# Interface changes in a minibinder against Acetobacter lambici lysozyme

The starting design was a 65-residue helical minibinder that rested its second and third helices against lysozyme from Acetobacter lambici. All structures and binding effects described here were inferred by computation, not observed in experiments.

Target sequence: MQCPTKNGGITVTLTSPESVTEGEAREAVAEEAQRVLTALKSSVRASLAPNQWAALTSFAYNVGLSACLGSTLVRLVNEQQLDKAADQFLLWDKSKGQIIQGLLNRRKAERALFLGNANV

Starting binder sequence: MSKLERLMKELGLTEEEERQARAEYEVLQVIMEAVAEVLGEPISEEAVENFLKIMLKEQYKGRLQ

Modelled complex:
Amino acid sequence: MQCPTKNGGITVTLTSPESVTEGEAREAVAEEAQRVLTALKSSVRASLAPNQWAALTSFAYNVGLSACLGSTLVRLVNEQQLDKAADQFLLWDKSKGQIIQGLLNRRKAERALFLGNANV
Amino acid sequence: MSKLERLMKELGLTEEEERQARAEYEVLQVIMEAVAEVLGEPISEEAVENFLKIMLKEQYKGRLQ
Repeated sequence: MQCPTKNGGITVTLTSPESVTEGEAREAVAEEAQRVLTALKSSVRASLAPNQWAALTSFAYNVGLSACLGSTLVRLVNEQQLDKAADQFLLWDKSKGQIIQGLLNRRKAERALFLGNANV
Repeated sequence: MSKLERLMKELGLTEEEERQARAEYEVLQVIMEAVAEVLGEPISEEAVENFLKIMLKEQYKGRLQ
């Protein structure tokens, strides 16, 4: 199962090539990712490495900025408890109350990116 | 992305599964490039590849073992 997003036309795999050009789809993804990161930087008080910002951006892009900002994950980041924060990614593996393998897989990849693991 | 292509072959992905994985990698690269632009610092290609490698290995782990 693909990771569900409420903006189902944002990812390339969710839109037909005939309904949106590849260039338009890329621009939409980039704009949304930059908007998400800008908001994260205004709320996250911790000094983070680029890979950590990238992991948070991927997470917030996928689960929703508002849900991310209100999460225990971000609270732990702001409390400088980065290892505990990394584990919080794994809890976000559900859609409509059901564990979705694709979501858990993405959460594991986001956790590894946040921790700086180059090899997994 | 020869490393990811090698992994996809080792996992025995069908052509459709490979196409989906490449589409996911492309979206991920766009996100990471956008992040790098805001930060003014690059996100390493290795980190992006490892992200997708984890997703593929978890999705298809029964095929490795």

Along binder helix 2, V30, I31, A34, V35, V38 and L39 covered a largely nonpolar surface that included target V29, A30, L37, W53 and Y61. On helix 3, binder F51 and I54 met target A109, E58 formed a salt bridge with target K108, and Q59 hydrogen-bonded to target N105. Below, residues belong to the binder unless marked as the target's.

## 1. I31V+A34Y

The predicted effect of I31V+A34Y was strongly negative relative to the start. Valine exchanged contacts with target V29, A33 and Y61 for target T57, while tyrosine lost alanine's contact with target A30 and its backbone hydrogen bond to target Q34. A large ring may fit poorly where the helices approach so closely.

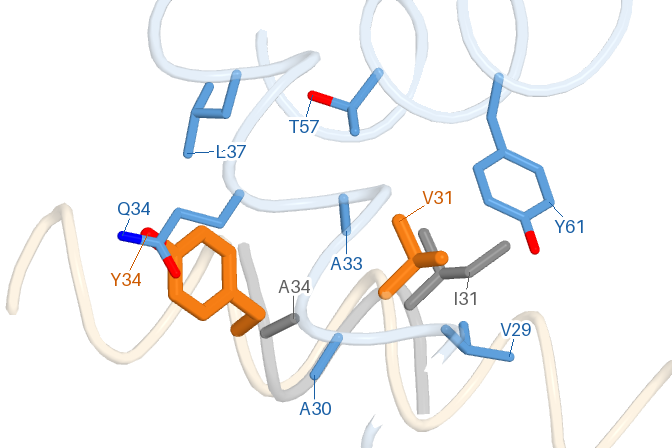
I31V+A34Y, with old side chains gray, new ones orange and target residues, including V29, A30, Q34 and Y61, blue. These views use one predicted model apiece and draw its polar contacts as dashes; the description keeps to bonds found in a majority of the models.

## 2. L39M+E58D

L39M+E58D had a large negative predicted effect. Methionine kept target P50 and W53 but lost target L37. Aspartate retained the negative charge yet made no salt bridge to target K108, probably because it is one carbon shorter than glutamate.

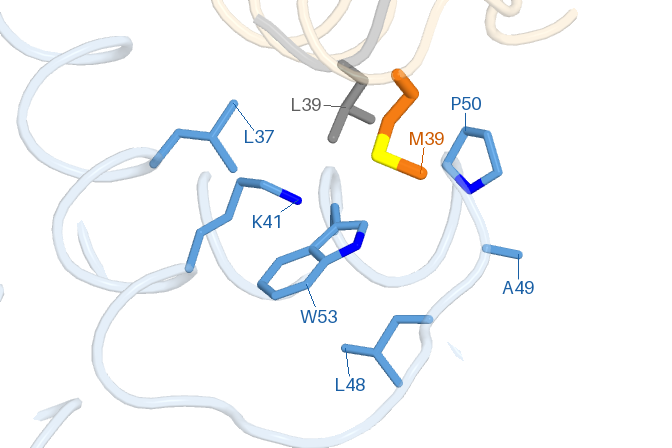
L39M near target L37, P50 and W53.

## 3. I43P+E58A

For I43P+E58A, the predicted effect was sharply negative. Alanine removed the salt bridge to target K108, and proline traded target A54 for target N51. Both the missing charge and a stiffer loop were plausible causes.

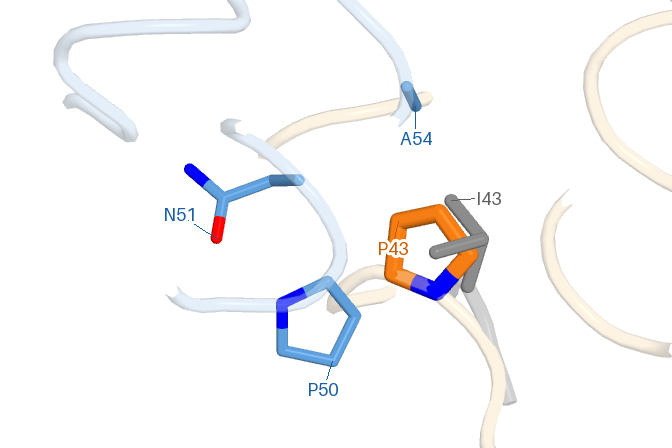
I43P beside target P50, N51 and A54.

## 4. E26D+F51L

E26D+F51L was predicted to be about neutral, leaving the start as the running best. Aspartate gave up the salt bridge to target R26, and leucine held target A109 and L113 while losing target E110. Neither that salt bridge nor the aromatic ring appeared essential here.

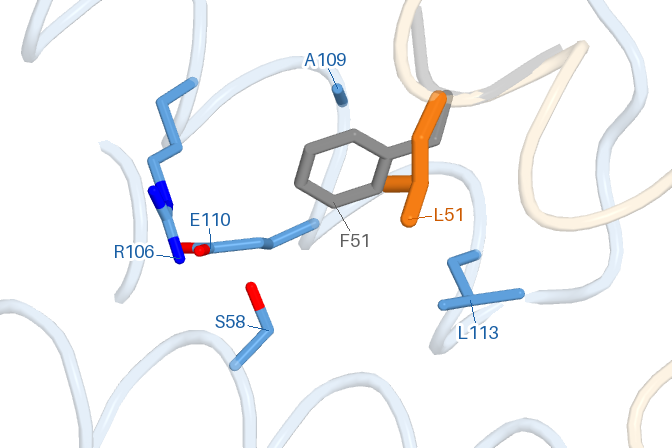
F51L facing target A109, E110 and L113.

## 5. A34L+E41M

With A34L+E41M, the predicted effect was strongly negative. Methionine preserved the contact with target P50. Leucine reached target A33 and L37, but neighbouring V35 lost target L37 and T57. As in design 1, added bulk at position 34 may have disturbed the seating of helix 2.

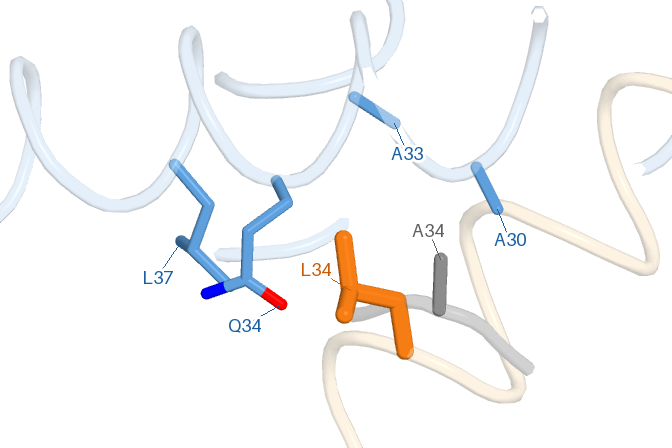
A34L among target A30, A33, Q34 and L37.

## 6. E37L+E46D

E37L+E46D left the prediction essentially unchanged and was not kept. Position 46 had only grazed target A118. The hydrogen bonds to target Q34 from E37 and from the A34 backbone both disappeared, suggesting that they were dispensable or offset by new contacts, such as L39 with target K41.

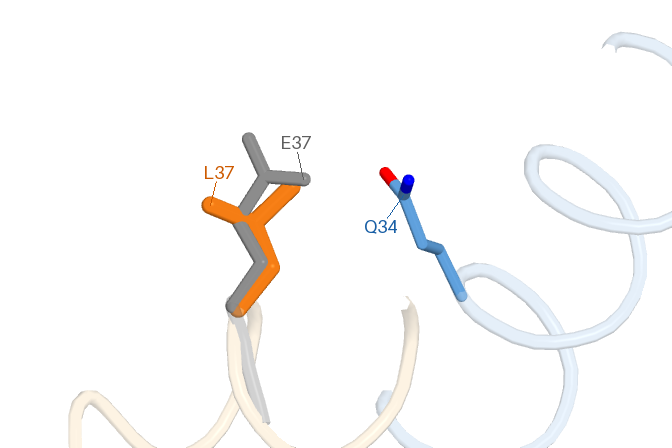
E37L next to target Q34.

## 7. E37W+Q59K

The predicted effect of E37W+Q59K was negative. Tryptophan lay against target Q34 without hydrogen bonding, and lysine lost the hydrogen bond to target N105. Since design 6 had tolerated replacing E37, the cost may have come from Q59K or from tryptophan's size.

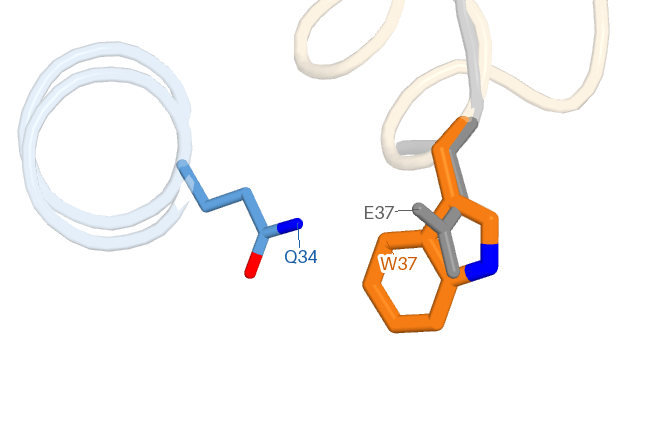
E37W next to target Q34.

## 8. L39F+F51Q

L39F+F51Q produced a large negative predicted effect. Phenylalanine retained only target W53, losing target L37 and P50. Glutamine placed a polar amide against target A109 and L113, a nonpolar patch probably better suited to phenylalanine or leucine.

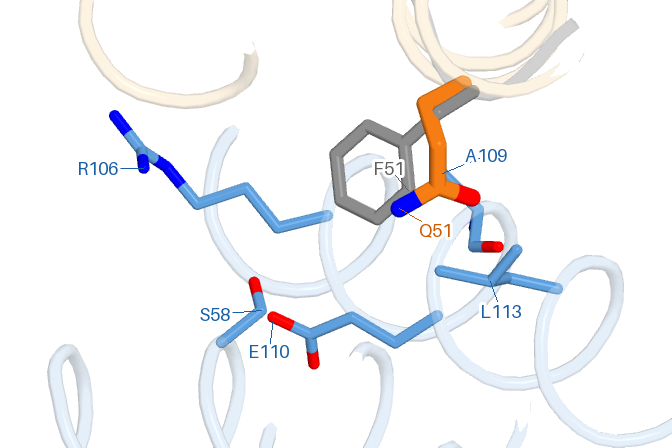
F51Q facing target A109, E110 and L113.

## 9. V30T+I31L

The predicted effect of V30T+I31L was positive, and this design became the running best. Threonine, similar in shape to valine, kept target R26, V29 and A30. Leucine stayed on target Y61 but exchanged target V29 and A33 for target S58, while V27 picked up target V29. Leucine's different branching may have improved the fit, although neither change was tested alone.

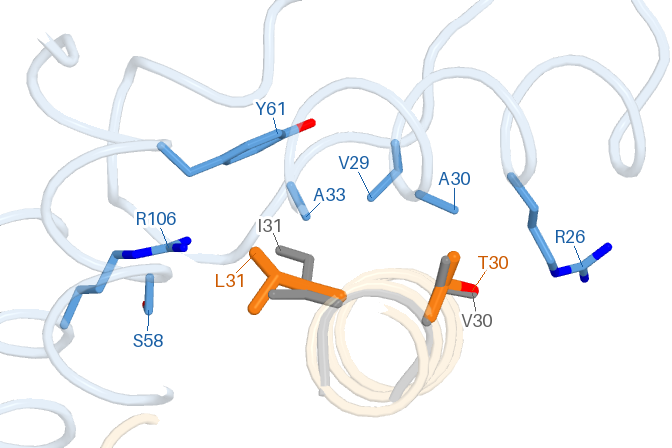
V30T+I31L with target R26, V29, A30, S58 and Y61.

## 10. M32L+K57R

M32L+K57R had a negative predicted effect against the new running best. M32 had spanned target A54 and L113, whereas the shorter leucine reached only the first. Position 57 made no steady contact with either side chain, so lost reach at position 32 was the likelier explanation.

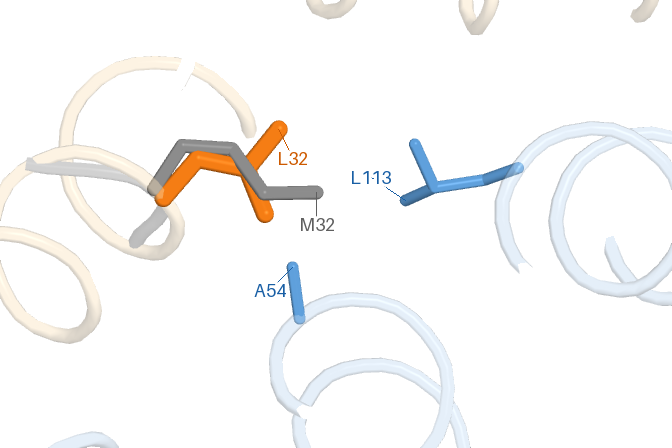
M32L with target A54 and L113.

## 11. M55F+L56I

For M55F+L56I, the predicted effect was strongly negative. Phenylalanine kept target R106 and added target N105, while position 56 stayed clear of the target. Elsewhere, N50 left target A118 and the A34 backbone lost its bond to target Q34. The rigid ring or isoleucine's weaker helix preference may have shifted helix 3.

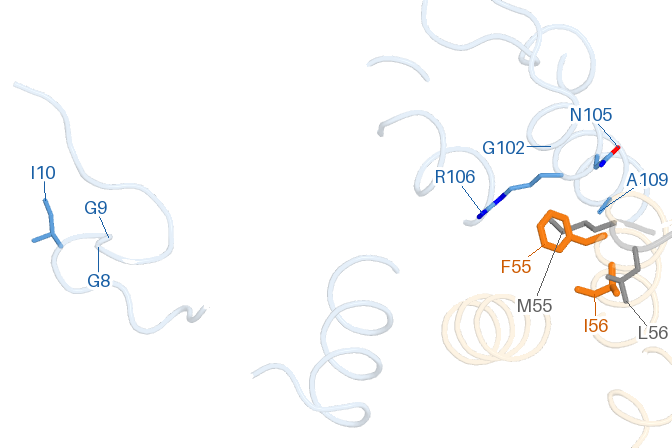
M55F+L56I near target N105, R106 and A109.

## 12. L31V+L39T

A large negative predicted effect followed L31V+L39T. Valine touched target A33 in place of target S58 and Y61, and threonine lost target L37 and P50. Both replacements are shorter than leucine and probably left the nonpolar surface underfilled.

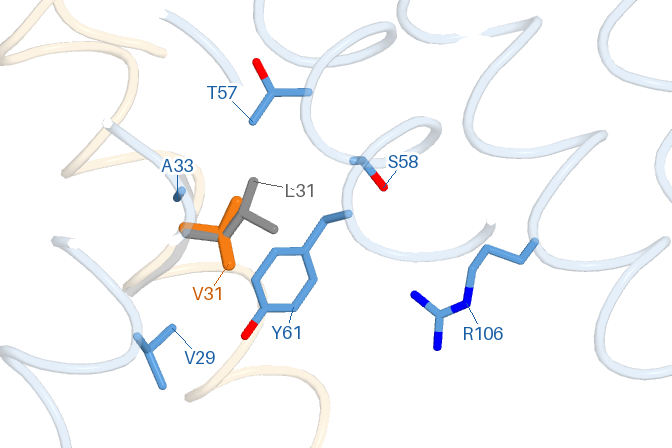
L31V among target A33, S58 and Y61.

## 13. E24S+L56W

The predicted effect of E24S+L56W was sharply negative. Neither position held a steady target contact before or after, and the only loss was the hydrogen bond from Q59 to target N105. The contacts did not readily explain a drop this large.

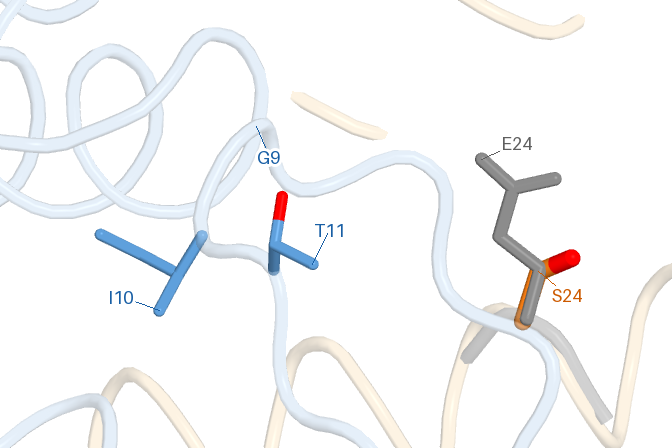
E24S shown with target G9, I10 and T11.

## 14. L31M+Q59L

L31M+Q59L gave a strongly negative predicted effect. Methionine maintained contact with target S58 and Y61, though adjacent M32 lost target L113. Leucine, lacking glutamine's amide, no longer engaged target N105. Either loss could have contributed.

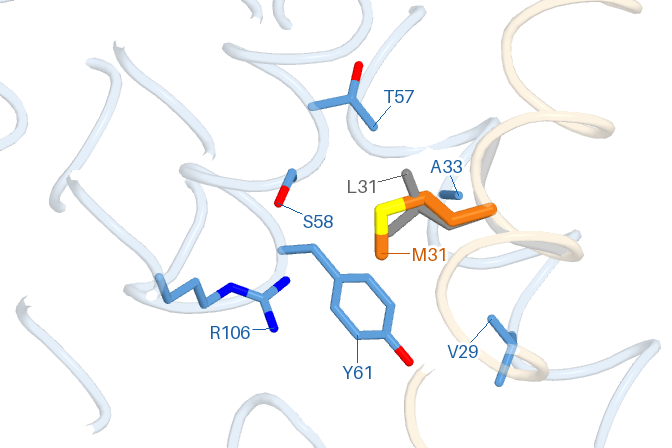
L31M beside target S58 and Y61.

## 15. E37T+E58Q

With E37T+E58Q, the predicted effect was negative. Hydrogen bonds to target Q34 were lost, as had been tolerated in design 6. Glutamine still reached target N105 and K108 but replaced the salt bridge with a hydrogen bond, suggesting that charge mattered at position 58 as well as length.

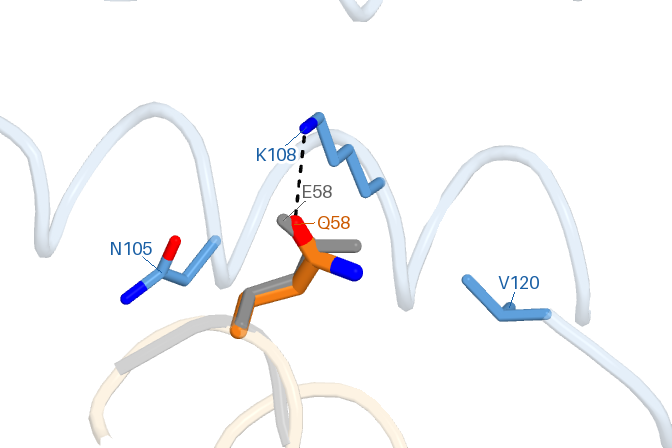
E58Q near target N105, K108 and V120.

## 16. N50E+F51L

N50E+F51L had a large negative predicted effect. Glutamate kept target A118 and added target N119, leucine lost target R106 and E110, and M32 slipped off target L113. The neutral result of design 4 cast suspicion on N50E, but F51 had since gained its contact with target R106 and may have become harder to replace.

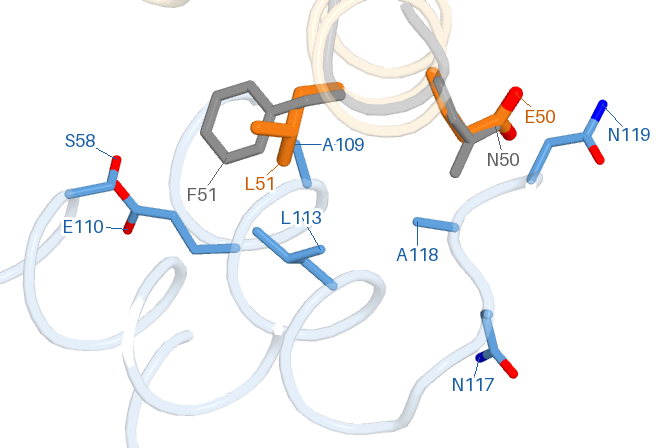
N50E+F51L with target A109, E110, L113, A118 and N119.

## 17. L31M+I54N

The predicted effect of L31M+I54N was negative. As in design 14, methionine kept target S58 and Y61 while M32 lost target L113. Asparagine left target K108, touched target V120 and hydrogen-bonded to the backbone of target A118, gains that apparently did not cover the losses.

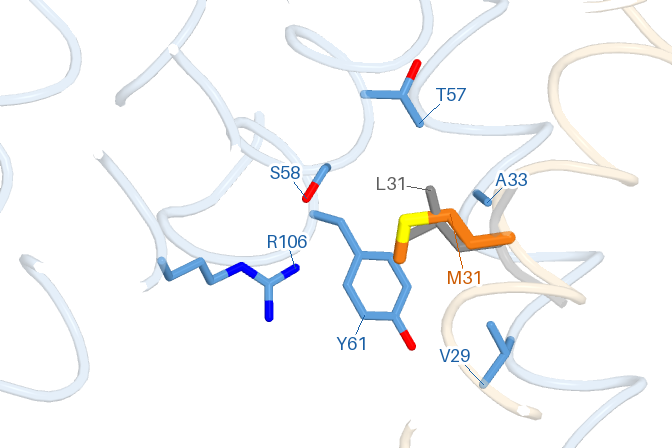
L31M with target T57, S58 and Y61.

## 18. V27F+K53I

V27F+K53I had a positive predicted effect and was kept. Phenylalanine retained target V29 and extended to the aromatic target Y61. Isoleucine met target V120, where lysine had made no lasting contact. N50 also moved to target V120, and E24 gained a salt bridge with target R106. Added nonpolar contact plausibly helped, but the two changes could not be separated.

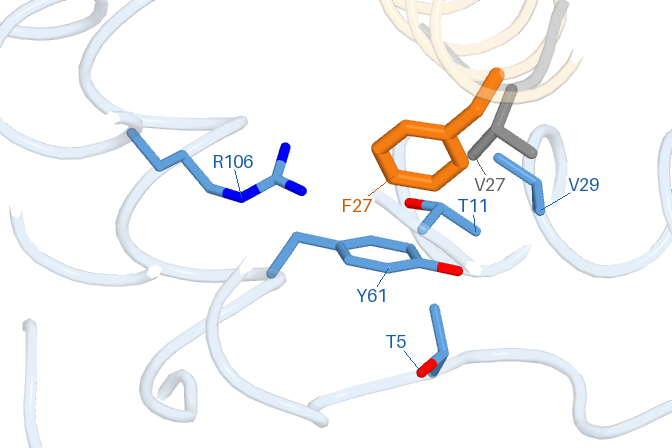
V27F near target V29 and Y61.

## The final design

Design 18 was the best overall. It carried V27F+V30T+I31L+K53I, had a confidently modelled interface, and showed a strongly positive predicted effect relative to the start.

Final binder sequence: MSKLERLMKELGLTEEEERQARAEYEFLQTLMEAVAEVLGEPISEEAVENFLIIMLKEQYKGRLQ

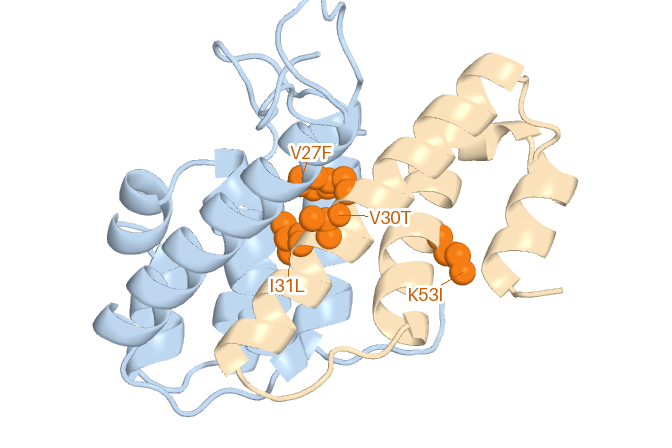
The final complex, with the target pale blue, the binder pale orange and side chains that differ from the start as orange spheres.

## What this target wants from a binder

Because changes came in pairs, preferences at single positions remain inferences. On helix 2, the predictions favored a closely fitted, mostly nonpolar face: F27 and L31 against target Y61, a compact T30, a long M32 reaching target L113, a small A34, and L39 against target L37, P50 and W53. V35 and V38 completed this face but were never varied.

On helix 3, they favored nonpolar side chains at positions 51, 53 and 54 over target A109, L113 and V120, flanked by a full-length glutamate at 58 for target K108 and a glutamine at 59 for target N105. The polar contacts of E26 and E37 appeared more negotiable.

The predictions argued against bulk at position 34, shorter side chains at 31, 32 or 39, polar replacements at 51 or 54, and loss of charge or reach at 58. Even designs with nonpolar swaps such as L31M, L39M or M55F fared poorly, suggesting that shape mattered as well as hydrophobicity.